# Side-chain swaps in a minibinder against a bacterial peroxiredoxin

The site on this bacterial thioredoxin-dependent peroxiredoxin poses a problem of mixed chemistry. Much of it is loop, where nonpolar side chains lie among charged groups and exposed backbone. A binder, here a helical minibinder of 64 residues, has to cover the nonpolar surface while compensating any polar group it takes away from water.

Target sequence: MTLAESLQPGMPAPDFTLPDDTGTDVTLSSLRGRKVILYFYPKDNTSGCTLEAQNFRDRLADFEKLGYAIYGLSRDGVKTHCNFRAKHGLTFPLLSDREETVVKLYDVLKEKTMYGKKCFGIERSTFVIDENGILTHVLRKVNAKTHVDELYALLAG

Starting binder: QDFLSGLSPRRRRYFRRARRRLRKFSRRRKRRARRSLLRYARYSTGESREFFLRLALYLRKYIN

Folding the sequences together gives this model.
């Protein structure tokens, strides 16, 4: 059964509170006044997810010059995020959604069939949120290799 | 009070666009979307909450 994917540009970004890679709670509504790139990825330490994180790391200064803070989000635990961040020198926070509350809230948890079994995985997605908490872009099914450069070109132009 | 008249012109445009897009969903998708909108409202306050509740109310007439 397909999720509704009701979130559209112009809608408020639904609020949430999740721990980051240091165990500190981050509440989305506390970030008002700052533009936010919230990207969802399947799992720490997999090749595509590592490449995407490294590409965000490498462009972090570019996005910050445009006024954006970057937050990564997956279902991995806080300690897994801490290790992933340290291993690859990532300089932006990673949010832990172990309870799947936010991945369901943002309609990014999708049913998949893998090796004949049904399971649920995160569809790689990016939500761009303005300084007032309003979604300006909703980008679903993004390509791990090309997404970060494409996102920068979209937001810079 | 009229919710739309209290929104900025930009926010009214977004609300109307959201209505048009959601209106095009199948009945099953509309039903799921309404549940999602109510969930979004639960995680929202003020104008954001009312935005979602009004969209959910709009869809109600196409589901029942």

All structures and changes in binding described here come from computation, and none is confirmed by measurement. Every swap is in the binder, and each variant is built on the running best and compared with it.

## Phenylalanine in place of Tyr14, tyrosine in place of Arg39, alanine in place of Ser48

According to the prediction, these swaps make the binder worse at holding the target. In the starting design, Tyr14 of helix 1 rests on target Gly10, and Ser48 of helix 3 on target Pro12. Arg39 of helix 2 forms a salt bridge with target Asp107 and a hydrogen bond to the backbone of target Lys104. The variant has no reliable modelled position, and no single swap can be blamed.

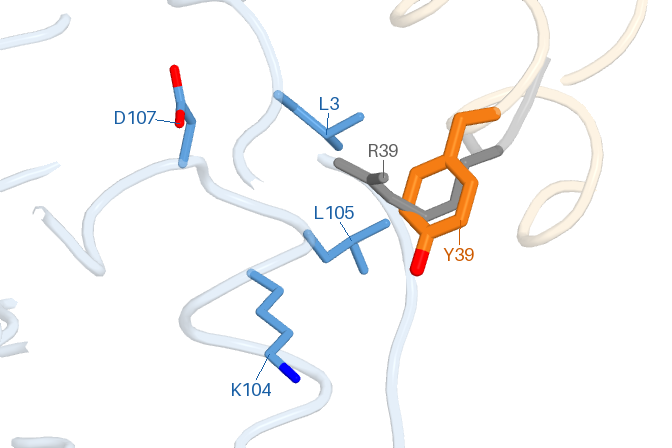
Tyrosine in place of Arg39 near target Lys104 and Asp107, with the old side chain gray, the new one orange and target residues blue. Here and below, any dashes link polar atoms that lie close in one sampled model; a bond that most other predictions lack is treated as absent in the text.

## Methionine in place of Ser48

Against the running best, the Met48 variant is predicted to be far weaker. Serine sits against target Pro12, whereas methionine leaves the complex without a dependable arrangement. The longer side chain probably lacks room.

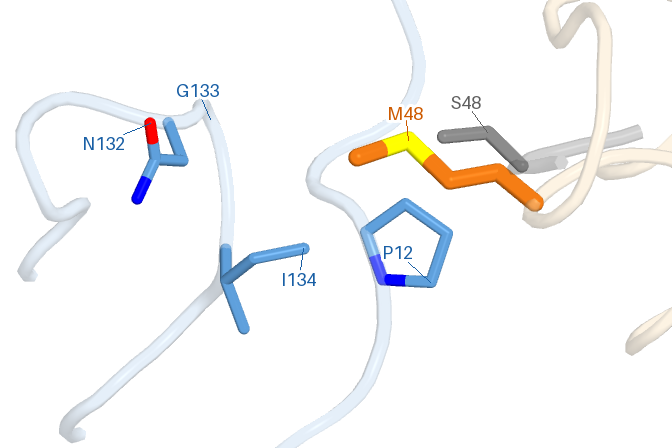
Methionine in place of Ser48, with target Pro12, Asn132 and Gly133.

## Glutamine in place of Tyr14, glutamate in place of Arg39, tryptophan in place of Phe52

Owing to these swaps, the modelled complex weakens greatly, and its geometry becomes uncertain. Glutamate puts negative charge where arginine paired with target Asp107, which may be repulsive. However, the rings touching target Gly10 (Tyr14) and target Met11 and Pro12 (Phe52, helix 3) change too.

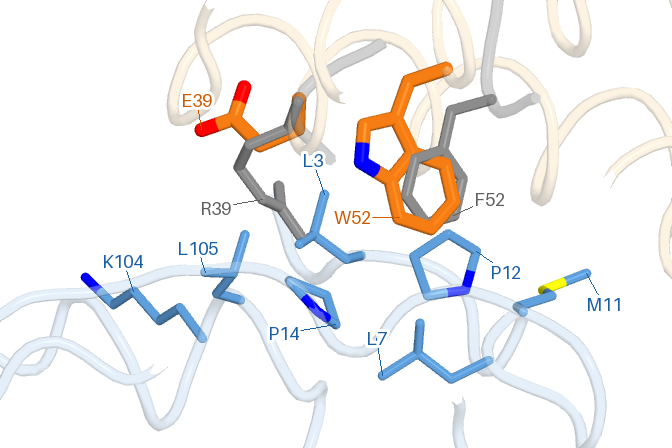
Tryptophan in place of Phe52 and glutamate in place of Arg39, with target Met11, Pro12 and Lys104.

## Tryptophan in place of Phe51

Consider Trp51, which tends to improve predicted binding. Like phenylalanine, it lies against target Met11 and Pro12 from helix 3, and its broader ring plausibly covers them better. Elsewhere, binder Arg29 gains a salt bridge to target Glu5, and binder Ser36 a hydrogen bond to that residue's backbone. This variant becomes the running best.

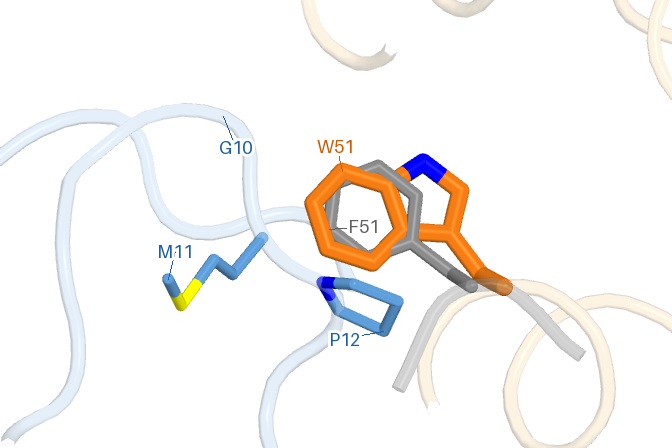
Tryptophan in place of Phe51, with target Gly10, Met11 and Pro12.

## Valine in place of Arg10, serine in place of Tyr14, methionine in place of Ser48

The prediction is that this combination makes the binder far worse at holding the target, with no trustworthy placement. Arg10 of helix 1 has no steady contact to lose, while Tyr14 touches target Gly10. Met48, already damaging alone, could be a sufficient cause.

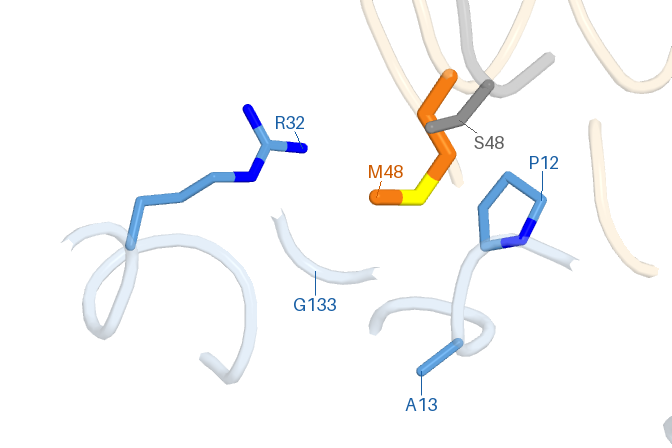
Methionine in place of Ser48, with target Pro12, Ala13 and Arg32.

## Proline in place of Arg39, methionine in place of Phe52

Compared with the running best, this pair is computed to be much weaker, and its contacts are unresolved. Proline may distort helix 2, and cannot reproduce arginine's bonds to target Asp107 and the backbone of target Leu105. Methionine also removes the ring from target Met11 and Pro12.

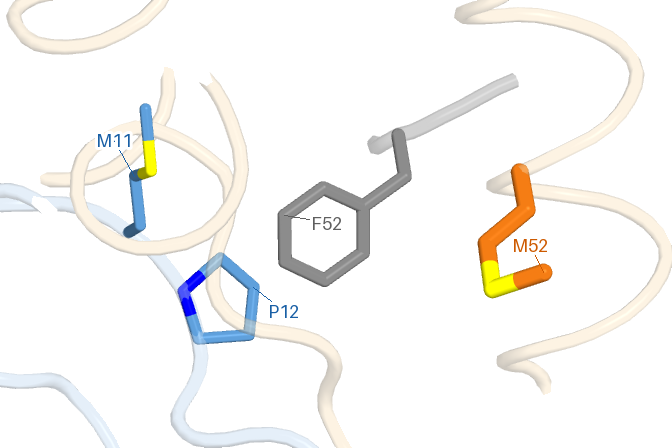
Methionine in place of Phe52, laid onto the earlier design's pose, with target Met11 and Pro12.

## Methionine in place of Tyr40, phenylalanine in place of Tyr43, isoleucine in place of Phe52

With these swaps, the predicted complex weakens sharply and adopts no clear orientation. Tyr40 of helix 2 contacts target Ser6, Leu7, Pro14 and Leu105, and hydrogen-bonds to target Asp107 and the Leu7 backbone. Nearby Tyr43 covers target Thr101 and Leu105. Losing the rings at binder positions 40 and 52 may matter most, although the effects cannot be separated.

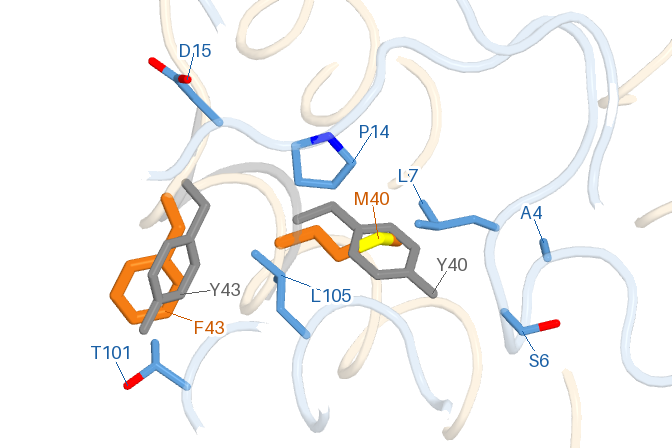
Methionine in place of Tyr40 and phenylalanine in place of Tyr43, laid onto the earlier design's pose, with target Leu7, Pro14 and Leu105.

## Valine in place of Ser48

Consider Val48, which is expected to worsen binding greatly. Serine's contact with target Pro12 gives way to an uncertain complex. Since both valine and methionine fare badly, the position seems to need a small side chain, a hydroxyl, or both.

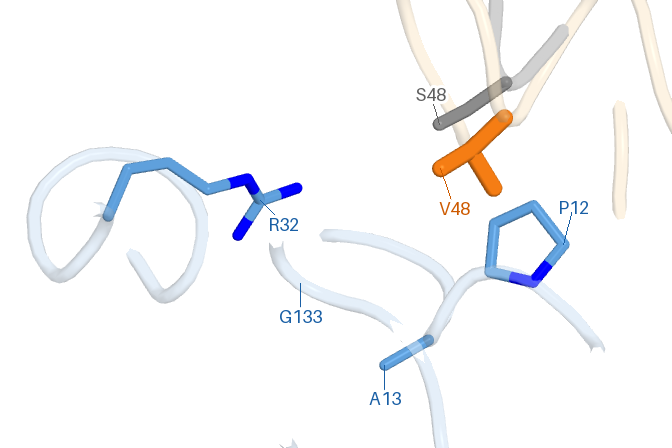
Valine in place of Ser48, laid onto the earlier design's pose, with target Pro12 and Arg32.

## Leucine in place of Tyr40

According to the prediction, Leu40 makes the binder far worse at holding the target, leaving no credible bound arrangement. Leucine is hydrophobic but lacks tyrosine's flat ring and hydroxyl. Like methionine, it probably cannot span target Leu7, Pro14 and Leu105 while also satisfying nearby polar groups.

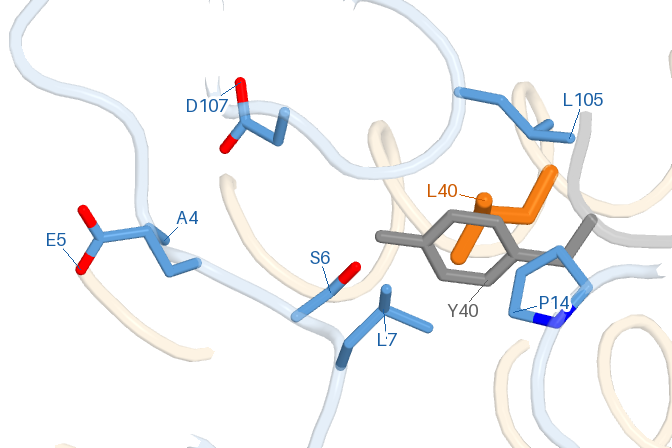
Leucine in place of Tyr40, with target Leu7, Pro14, Leu105 and Asp107.

## Asparagine in place of Arg11, isoleucine in place of Leu22, glutamate in place of Arg39

Set against the running best, this variant is predicted to be far weaker, and it cannot be placed reliably. In helix 1, Arg11 previously touches target Ile134, and Leu22 target Ala4. Charge reversal beside target Asp107 is again a suspect, but is not isolated.

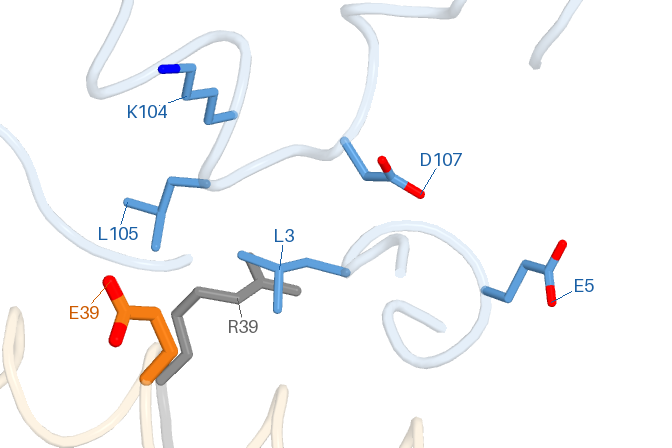
Glutamate in place of Arg39, with target Lys104, Leu105 and Asp107.

## Histidine in place of Ser36, asparagine in place of Tyr43

Owing to these helix 2 swaps, the modelled complex weakens greatly. His36 preserves serine's contacts with target Glu5. Asn43 keeps the backbone-to-backbone hydrogen bond with target Asp15 and still touches target Leu105, but loses target Thr101, while binder Tyr40 loses target Ser6. Reduced nonpolar coverage may contribute, though these modest changes hardly explain so large a decline.

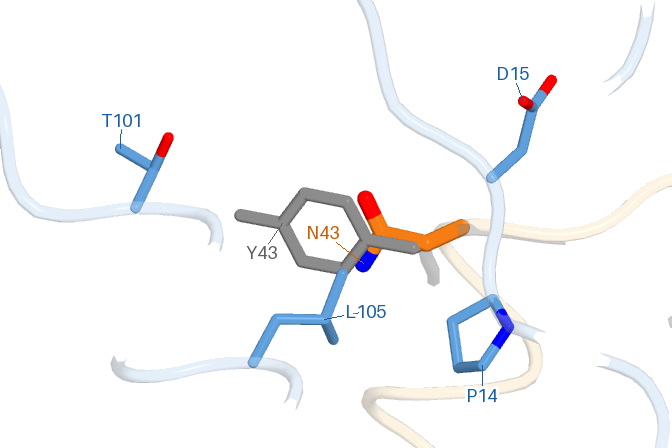
Asparagine in place of Tyr43, with target Asp15, Thr101 and Leu105.

## Serine in place of Tyr14, threonine in place of Ser44, alanine in place of Phe52

Consider this trio, which tends to make predicted binding much worse and the pose indeterminate. Ser44, in a loop, only grazes target Pro14, and Tyr14 meets target Gly10. Alanine would leave target Met11 and Pro12 less covered than phenylalanine does, a plausible but unproven cause.

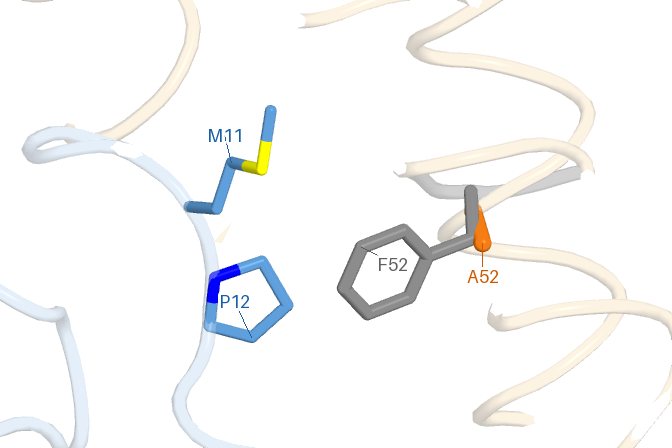
Alanine in place of Phe52, with target Met11 and Pro12.

## Tyrosine in place of Arg11, serine in place of Tyr14

By the prediction, these swaps make the binder far better at holding the target. Whereas arginine touches only target Ile134, Tyr11 also reaches target Pro12 and Asn132, hydrogen-bonding to the latter's backbone. Ser14 replaces a ring contact with a hydrogen bond to the backbone of target Gly10, which has no side chain to shield it.

Binder Arg10 gains target Asn132 and Ile134, and binder Tyr40 trades target Ser6 for Met11. Binder Tyr43 loses its bond to target Asp15, and binder Phe52 its contact with target Met11. The pair shares the credit and is carried forward. Ser14 also occurs in two much poorer variants, which shows how little a combination reveals about one member.

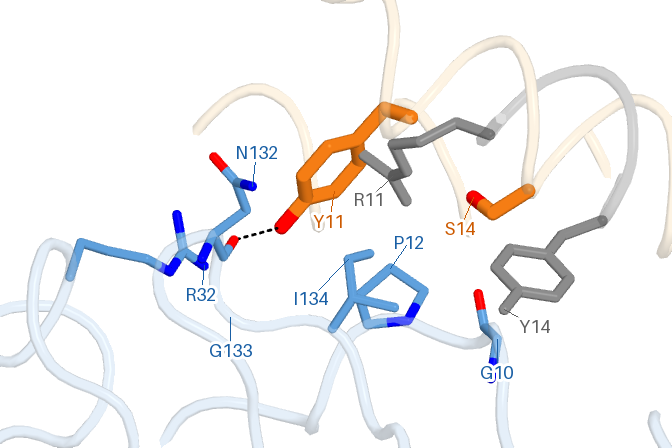
Tyrosine in place of Arg11 and serine in place of Tyr14, with target Gly10, Pro12, Asn132 and Ile134.

## Methionine in place of Ala18, tyrosine in place of Phe52, leucine in place of Ile63

Relative to the running best, this variant is computed to be stronger. Met18 of helix 1 reaches target Met11, where alanine makes no steady contact. Tyr52 keeps a ring on target Pro12, regains target Met11 and hydrogen-bonds to the Pro12 backbone. Position 63 of helix 3 has no lasting contact before or after.

Binder Phe25 gains target Leu3, binder Tyr40 recovers target Ser6, and binder Tyr43 regains its bond to target Asp15 while losing Thr101. Met18 and Tyr52 are the likelier contributors, and all three swaps enter the running best.

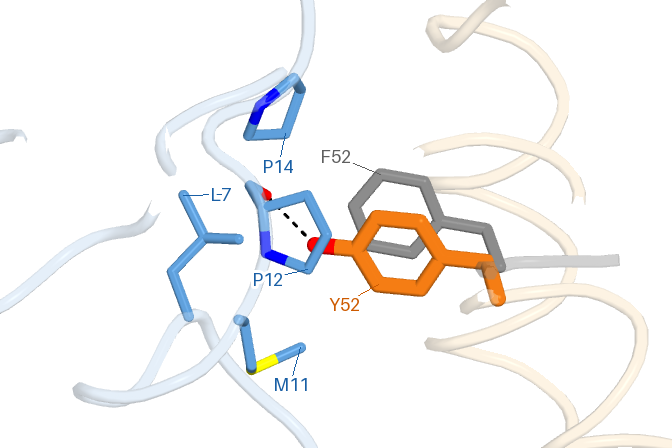
Tyrosine in place of Phe52, with target Met11, Pro12 and Pro14.

## Phenylalanine in place of Arg21

With Phe21, the predicted complex holds about as well as before. Arginine in helix 1 brushes target Pro9, whereas phenylalanine rests on target Leu3. The new nonpolar contact brings no evident benefit, and the swap is not kept.

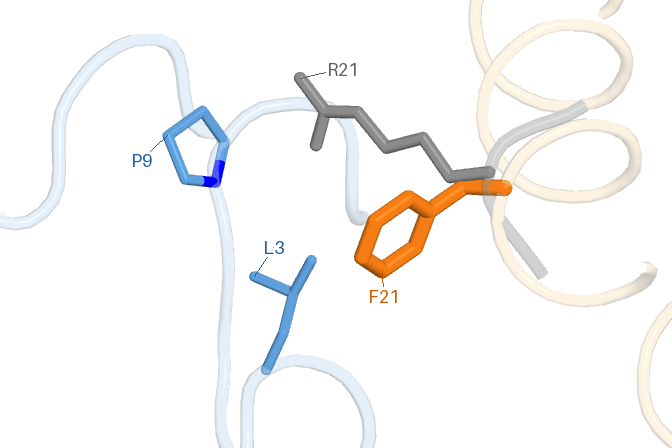
Phenylalanine in place of Arg21, with target Leu3 and Pro9.

## Phenylalanine in place of Arg39, tyrosine in place of Ser48

Consider these aromatic swaps, which are expected to worsen binding greatly. The variant has no settled position. Arg39 by now only skims target Lys104 and Leu105, whereas Ser48 touches target Pro12 and hydrogen-bonds to target Arg32. Crowding at position 48 would fit the methionine and valine results, although Phe39 may contribute.

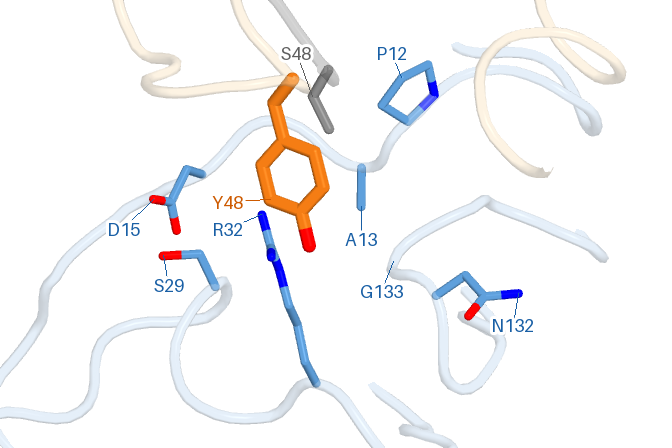
Tyrosine in place of Ser48, with target Pro12, Asp15 and Arg32.

## What the predictions favor

The overall best design carries Tyr11, Ser14, Met18, Trp51, Tyr52 and Leu63. It is predicted to bind far better than the starting binder, with a confidently modelled interface.

Final binder: QDFLSGLSPRYRRSFRRMRRRLRKFSRRRKRRARRSLLRYARYSTGESREWYLRLALYLRKYLN

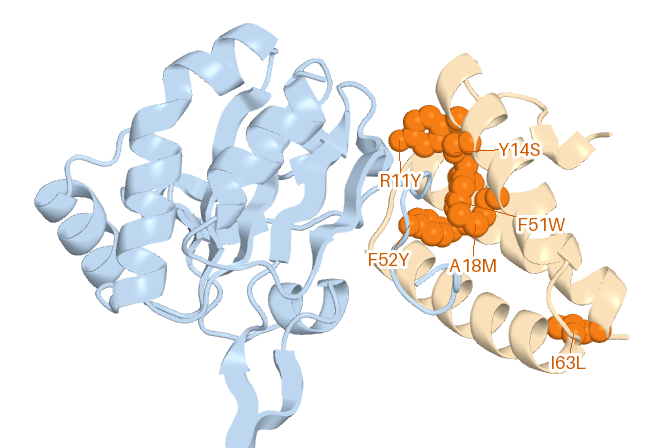
The whole final complex, with the target pale blue, the binder pale orange and side chains that differ from the start as orange spheres.

The predictions favor covering target Met11 and Pro12 with aromatic and other nonpolar side chains, here binder Trp51, Tyr52, Tyr11 and Met18. They also favor hydroxyl-bearing residues beside exposed backbone: binder Tyr11, Ser14, Ser36 and Tyr52 bond to target Asn132, Gly10, Glu5 and Pro12, respectively. Binder Tyr40 spans target Leu7, Pro14 and Leu105, with binder Tyr43 alongside. Around this core, binder Arg10 and Arg32 pair with target Asp130 and Glu5.

The clearest things to avoid are a side chain larger than serine at binder position 48 and an aliphatic one at 40. Evidence from combined swaps argues more tentatively against removing the rings at 43 and 52, or placing glutamate or proline at 39.